The target is a winged helix-turn-helix DNA-binding protein from Comamonadaceae: MTTASDDTPTEASPPKSPGQNRETILKAITDLTEHGHQASRRRITEVTGLRMTTVDDHITRLREDGLIRSLYAGLFELVDTTPDRAVSVTALPRGRFKVEVGDDVCEALTPRETLALSKLLAGVALAFGAGR

The starting design is a 68-residue minibinder: SNLRAREGFRLILPPGQSPYEIIAFIADFFFAIIGDEKKAEQLLEVLKKRDPKVYEKALKRYEEILAQ

In silico complex, binder last:
């Protein structure tokens, strides 16, 4: 009979690897946010299994590096570093429109589709004005 | 009266613009594409208070559009 497995493995995380811990914390923030959960220090610690002090240190550094930001006090999200693309609208024959975002094209939008797009954009524009 | 863009008219928002430049682009969209001058004016009033330089550039574009 073998009883060597009676040694309960330690649940404590090994000493941190800075690059691995950083990516693990970034993934935790992303996963929590995508599933509709808040990315707090406590939740990140629970999900990652890292020590709270390790999580806190990395959050501070990630914020200083501009990779995450605070949504609300104590809640974090990943900063999207994808560069903006140009946006254009071109008038076409018969009252149609072409909308481009970078190389992505919506051809020949109808006037009704264009009006619907305008309604969606109006709220965003006014929110930006109010937020500053 | 309804302001209509001529065939081939193109409105472009370059990348990396400030929030106020994006608001100006949306105002241009209502003015030149949709033809809703009241909505465009509503957005311009935000710019007049918050970013007068962007506001003045938008007014110049509107004058150029009307002159065509």
């Amino acid at each position: 009979m073998t009883t060597a497995s009676d040694d309960t493995p330690t649940e404590a995380s090994p000493p941190k690897s800075p690059g691995q811990n950083r990516e693990t914390i970034l993934k935790a923030i992303t996963d929590l946010t995508e599933h509709g959960h808040q990315a707090s220090r406590r939740r990140i610690t629970e999900v990652t299994g890292l020590r709270m002090t390790t999580v806190d240190d990395h959050i501070t550094r990630l914020r200083e590096d501009g990779l995450i930001r605070s949504l609300y006090a104590g809640l974090f999200e990943l900063v999207d570093t994808t560069p903006d693309r140009a946006v254009s609208v071109t008038a076409l024959p018969r009252g149609r429109f072409k909308v481009e975002v970078g190389d992505d094209v919506c051809e020949a939008l109808t006037p009704r589709e264009t009006l619907a797009l305008s309604k969606l954009l109006a709220g965003v524009a006014l929110a930006f004005g109010a937020g500053r | 009266s309804n302001l209509r863009a001529r065939e081939g008219f193109r409105l472009i928002l370059p990348p990396g613009q400030s929030p106020y430049e994006i608001i100006a682009f949306i105002a241009d969209f209502f003015f030149a594409i949709i033809g809703d001058e009241k909505k465009a004016e509503q957005l311009l009033e935000v710019l007049k208070k918050r970013d007068p330089k962007v506001y003045e550039k938008a007014l110049k574009r509107y004058e150029e559009i009307l002159a065509q």

The site pairs an exposed strand edge with a largely nonpolar helical surface. The binder's strand makes backbone hydrogen bonds to target V87, V89 and A91, while its helices cover the target from T114 to R132. Every swap is in the binder, and residues numbered 84 or higher are the target's. All structures and binding outcomes here are computed predictions, not measurements.

Round 1 swaps P to V at position 15 and F to Y at position 29, and predicted affinity probably sinks below that of the start. P15 rests on the target's D84 to A86 loop, and F29, in the first helix, lies against V89, T114 and S118. The variant cannot be placed reliably, and the blame cannot be divided between the swaps. Both are dropped.

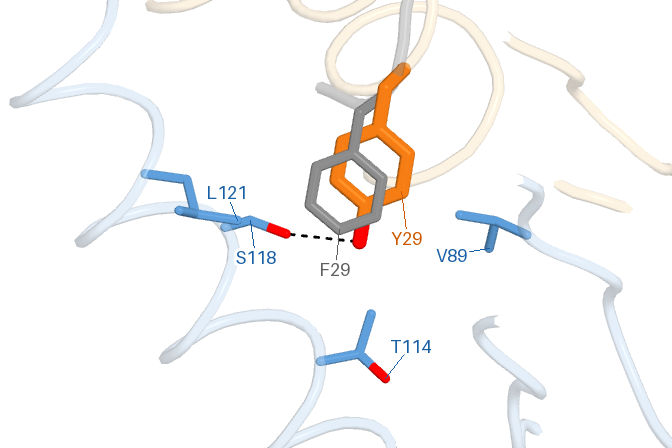
F to Y at position 29, with the old side chain gray, the new one orange, and target V89, T114, S118 and L121 blue. Dashes in these pictures mark polar contacts in a single prediction; the text goes by what most predictions agree on, which may be fewer bonds.

Round 2 tries L to F at position 13, after which modelled binding is tentatively reduced. L13 pairs its backbone with target V87. Phenylalanine could make the same bond, yet no dependable arrangement emerges, so the ring may be too bulky for this end of the strand.

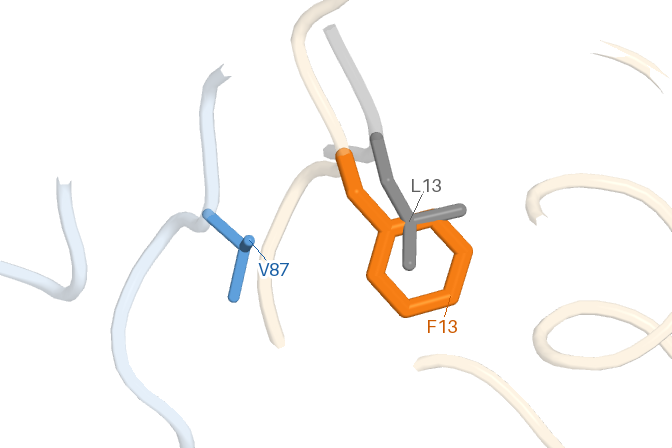
L to F at position 13, beside target V87.

Round 3 sets Y to F at position 20 against the start, and the prediction comes back equivalent. Y20 only grazes target R132, and phenylalanine makes no lasting contact, so the hydroxyl seems to matter little. The start remains the best design so far.

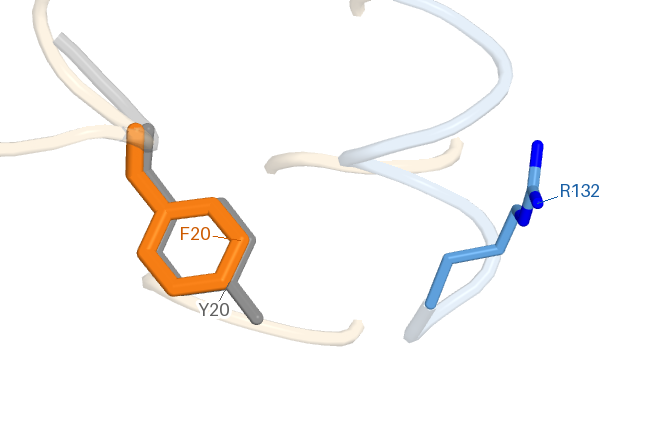
Y to F at position 20, near target R132.

If round 4's swaps are introduced, L to F at position 3 and F to Y at position 9, the predicted verdict is improvement. L3, in the N-terminal loop, has no steady partner, whereas F3 settles among target F97, P111, T114 and L115. Y9 keeps the backbone bond to A91, and binder E7 gains contact with L92. The ring covering a nonpolar patch is the likelier explanation, though this round cannot separate the swaps. Both are carried forward.

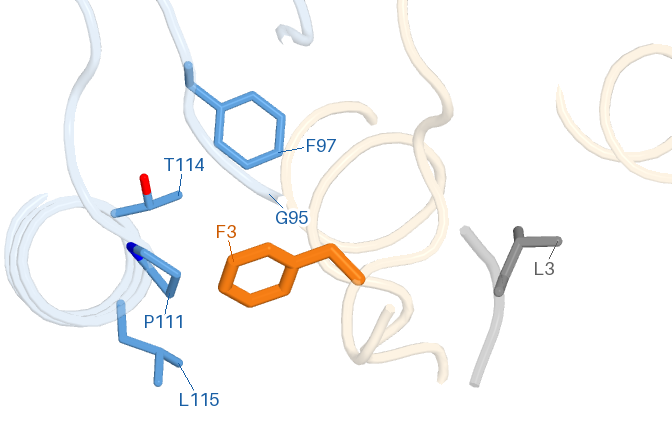
L to F at position 3, with the old binder laid onto the new pose, among target F97, P111, T114 and L115.

In round 5, with F to L at position 25, the complex is predicted to hold far less tightly than the best design so far. F25 reaches from the first helix to target V87, and with leucine the binder finds no convincing position. The ring may be needed to fill the space between helix and paired strands.

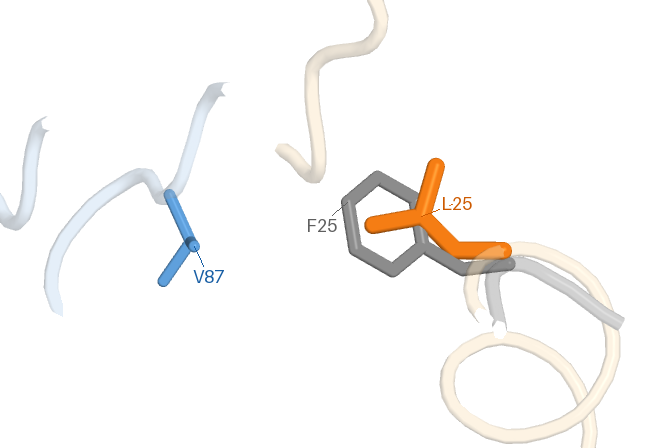
F to L at position 25, beside target V87.

When it comes to E to L at position 7, in round 6, computed binding gets much worse. Either side chain lies against target L92 and P93, though binder F3 loses touch with L115. Glutamate may better suit an exposed loop, but the contacts hardly explain so large a drop.

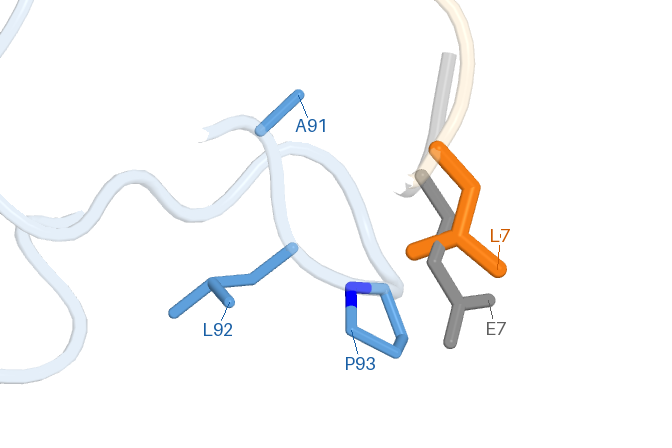
E to L at position 7, near target A91, L92 and P93.

Round 7 makes the swap F to N at position 29, and expected affinity probably falls far below the best design so far. F29 now lies on target V89, S118 and L121, and the variant has no reliable placement. A small polar amide is presumably poor cover for that mostly greasy surface.

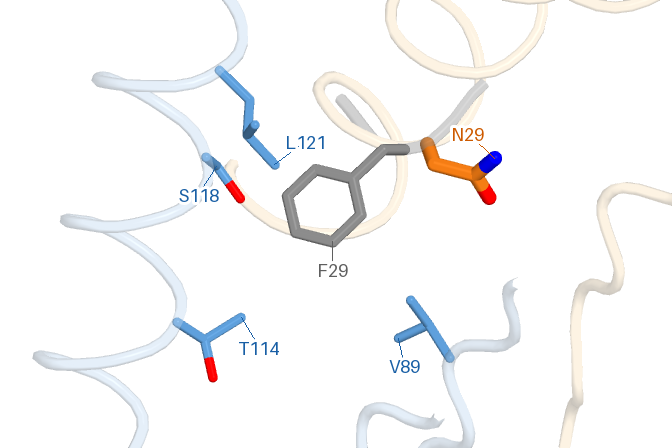
F to N at position 29, with target V89, T114, S118 and L121.

After F to Y at position 29 in round 8, modelled binding is tentatively unchanged. Tyrosine hydrogen-bonds to target S118 and the backbone of T114 but leaves V89, while binder K39 picks up A122. The new bonds may only repay the cost of burying a hydroxyl, and F29 stays. This casts suspicion on the position 15 swap in round 1, although the background differs.

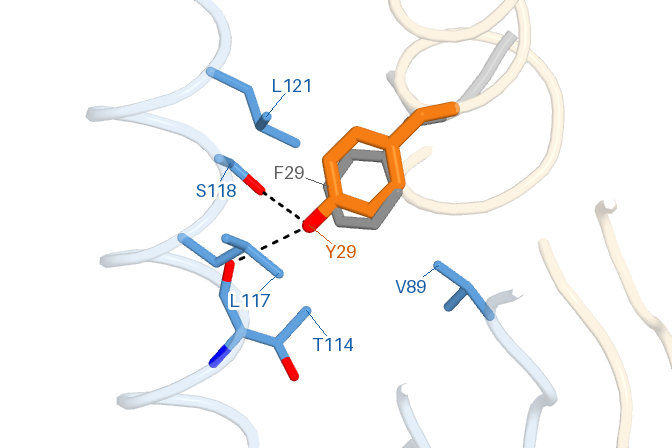
F to Y at position 29, with target V89, T114, L117, S118 and L121.

Round 9 compares F to L at position 29 with the best design so far, and the prediction is better. Leucine keeps only target V89, but binder I26 and L43 now reach A122, and F30 reaches K119. Meanwhile F3 loses L115 and I12 loses S88. A smaller side chain that is still hydrophobic may let the helices settle closer to the target. L29 is kept.

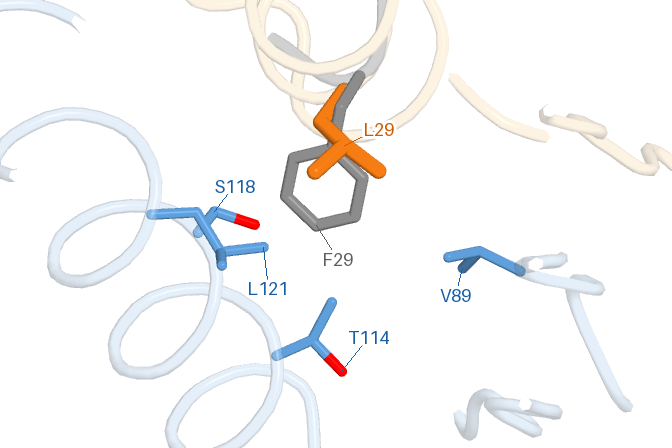
F to L at position 29, with target V89, T114, S118 and L121.

If I to E at position 34 is introduced, as in round 10, the computed verdict is severe impairment. I34 sits at the end of the first helix against target L115, and the glutamate variant cannot be placed with confidence. A charge pressed against leucine would give up water for little in return.

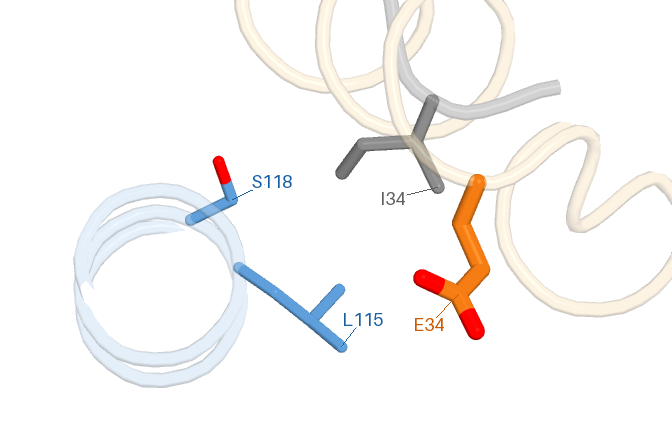
I to E at position 34, beside target L115 and S118.

The round 11 variant, R to F at position 6, is predicted to bind far less tightly than the best design so far. Both residues merely brush target A91, though binder E7 loses L92. The direct contacts offer no explanation, and the loop may simply be sitting differently.

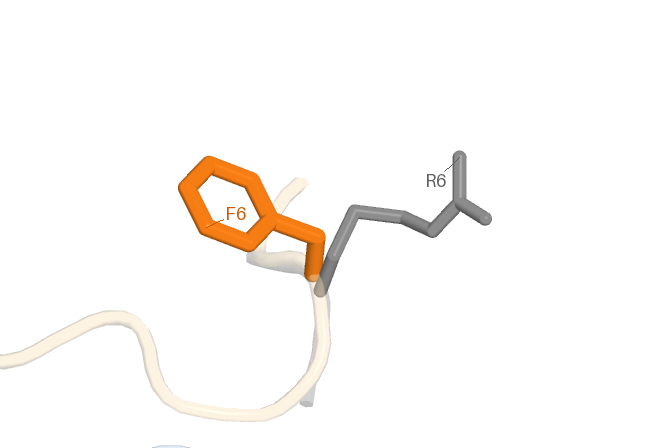
R to F at position 6, with the old binder laid onto the new pose and no target residue close enough to draw.

As for I to T at position 34, in round 12, expected binding gets much worse. Threonine only skims target L115 and S118, and other contacts shift: binder F3 trades T114 for G95, I26 trades A122 for A125, and I33 gains T114. Taken with the glutamate result, this suggests that L115 needs a substantial nonpolar partner.

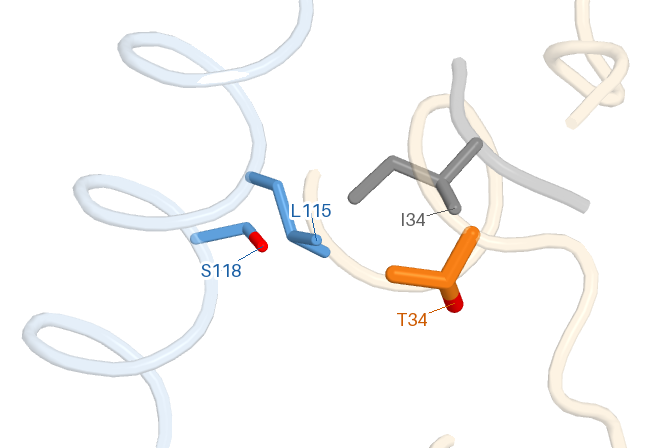
I to T at position 34, beside target L115 and S118.

Round 13 combines L to W at position 11 with I to E at position 26, and predicted affinity probably drops far below the best design so far. L11 pairs with target V89, and I26 lies on L121 and A122. No trustworthy pose remains. Crowding from the indole or burial of the charge could each be responsible.

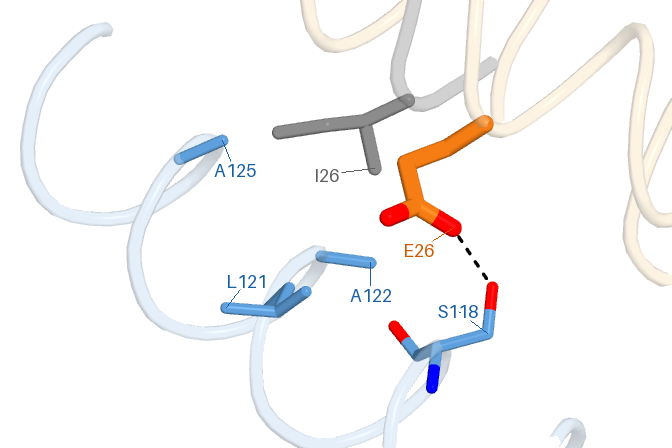
I to E at position 26, with target S118, L121, A122 and A125.

Following A to V at position 5 in round 14, modelled binding appears sharply reduced. Alanine lightly touches target A91 and F97, and valine only A91. Binder F3 loses T114, which I34 picks up, while E7 loses L92 and I23 loses F128. The branched side chain may disturb the loop and shift the whole binder.

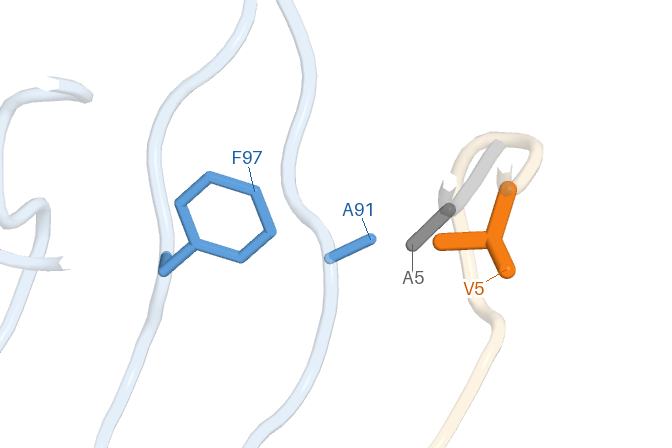
A to V at position 5, near target A91 and F97.

Round 15 puts F to H at position 30 against the best design so far, and the prediction comes out better. F30 lies across target S118, K119 and A122. Histidine gives up K119, keeps the others and hydrogen-bonds to the backbone of S118, while binder L29 also gains S118. A flat ring with a polar nitrogen seems well suited to a spot where small target side chains leave the backbone accessible. H30 is carried forward.

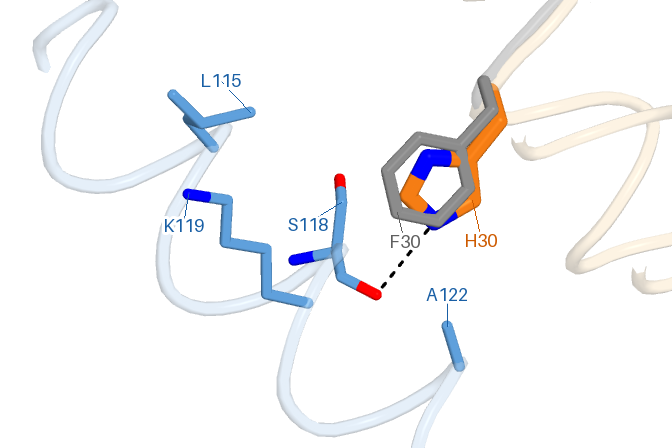
F to H at position 30, with target L115, S118, K119 and A122.

If round 16's F to Y at position 3 goes in, the predicted verdict is heavy impairment. F3 contacts target F97, P111 and T114. Tyrosine stays on P111 and hydrogen-bonds to its backbone but leaves the others, while binder E7 loses L92 and I34 gains S118. Satisfying the hydroxyl may pull the ring out of its seat.

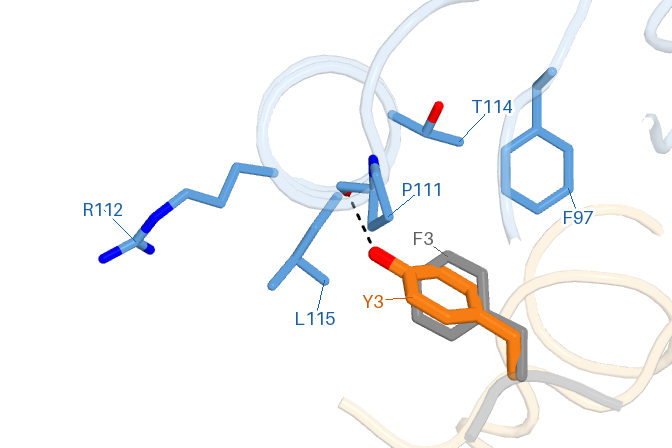
F to Y at position 3, with target F97, P111, R112, T114 and L115.

With F to V at position 3, in round 17, the modelled complex holds far less tightly than the best design so far. Valine retains only target F97, apparently too short to reach P111 and T114. Binder I34 gains T114 and S118, but E7 again loses L92.

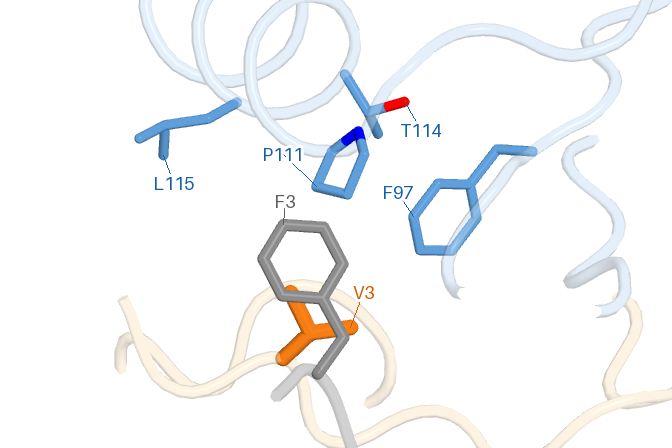
F to V at position 3, with target F97, P111, T114 and L115.

When it comes to F to L at position 3, in round 18, predicted binding gets much worse. Leucine scarcely reaches target F97, and binder I34 and E7 shift as they do with valine. Because this restores the original residue while leaving Y9 in place, it shows that F3 matters in its own right in this design. F3 stays.

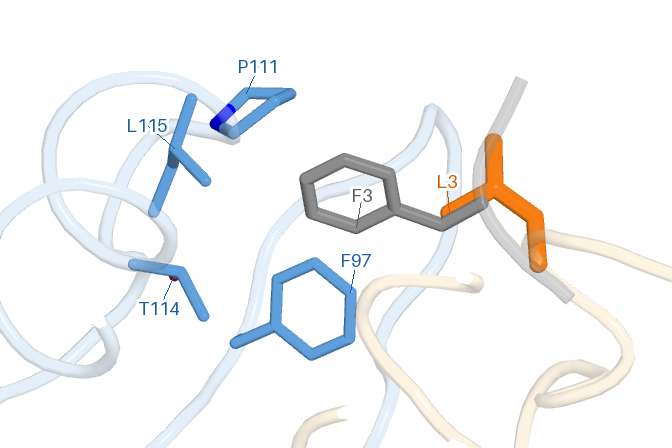
F to L at position 3, with target F97, P111, T114 and L115.

The best design overall comes from round 15. It carries F3, Y9, L29 and H30, has a confidently modelled interface, and is predicted to bind far better than the start: SNFRAREGYRLILPPGQSPYEIIAFIADLHFAIIGDEKKAEQLLEVLKKRDPKVYEKALKRYEEILAQ

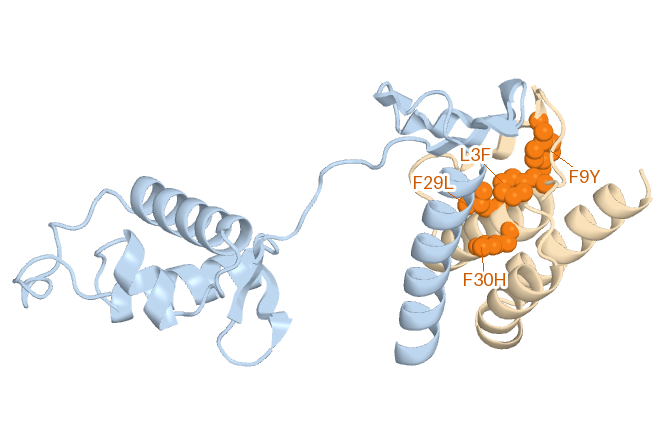
The whole final complex, with the target pale blue, the binder pale orange, and side chains that differ from the start as orange spheres.

For this target, the predictions favor a binder strand, here positions 8 to 13, that pairs with target V87, V89 and A91, with R10 forming a salt bridge to E100. Alongside it they favor a mostly hydrophobic helical face: F25 on V87, I26 on L121 and A122, I33 on V89 and F97, and I34 on L115. The second helix extends the contact out to target R132, though those positions are untested, as is Y9 on its own.

Position 3 does best with phenylalanine spanning target F97, P111 and T114, and poorly with an aliphatic side chain or an added hydroxyl. Position 29 prefers a compact hydrophobe such as leucine, tolerates aromatics and fares badly with asparagine. Position 30 favors histidine, which both packs against the target helix and hydrogen-bonds to it. The predictions argue against charged or small polar residues at 34, leucine in place of the ring at 25, extra bulk at 13, and greasier replacements at loop positions 5 to 7, even where those residues hardly touch the target.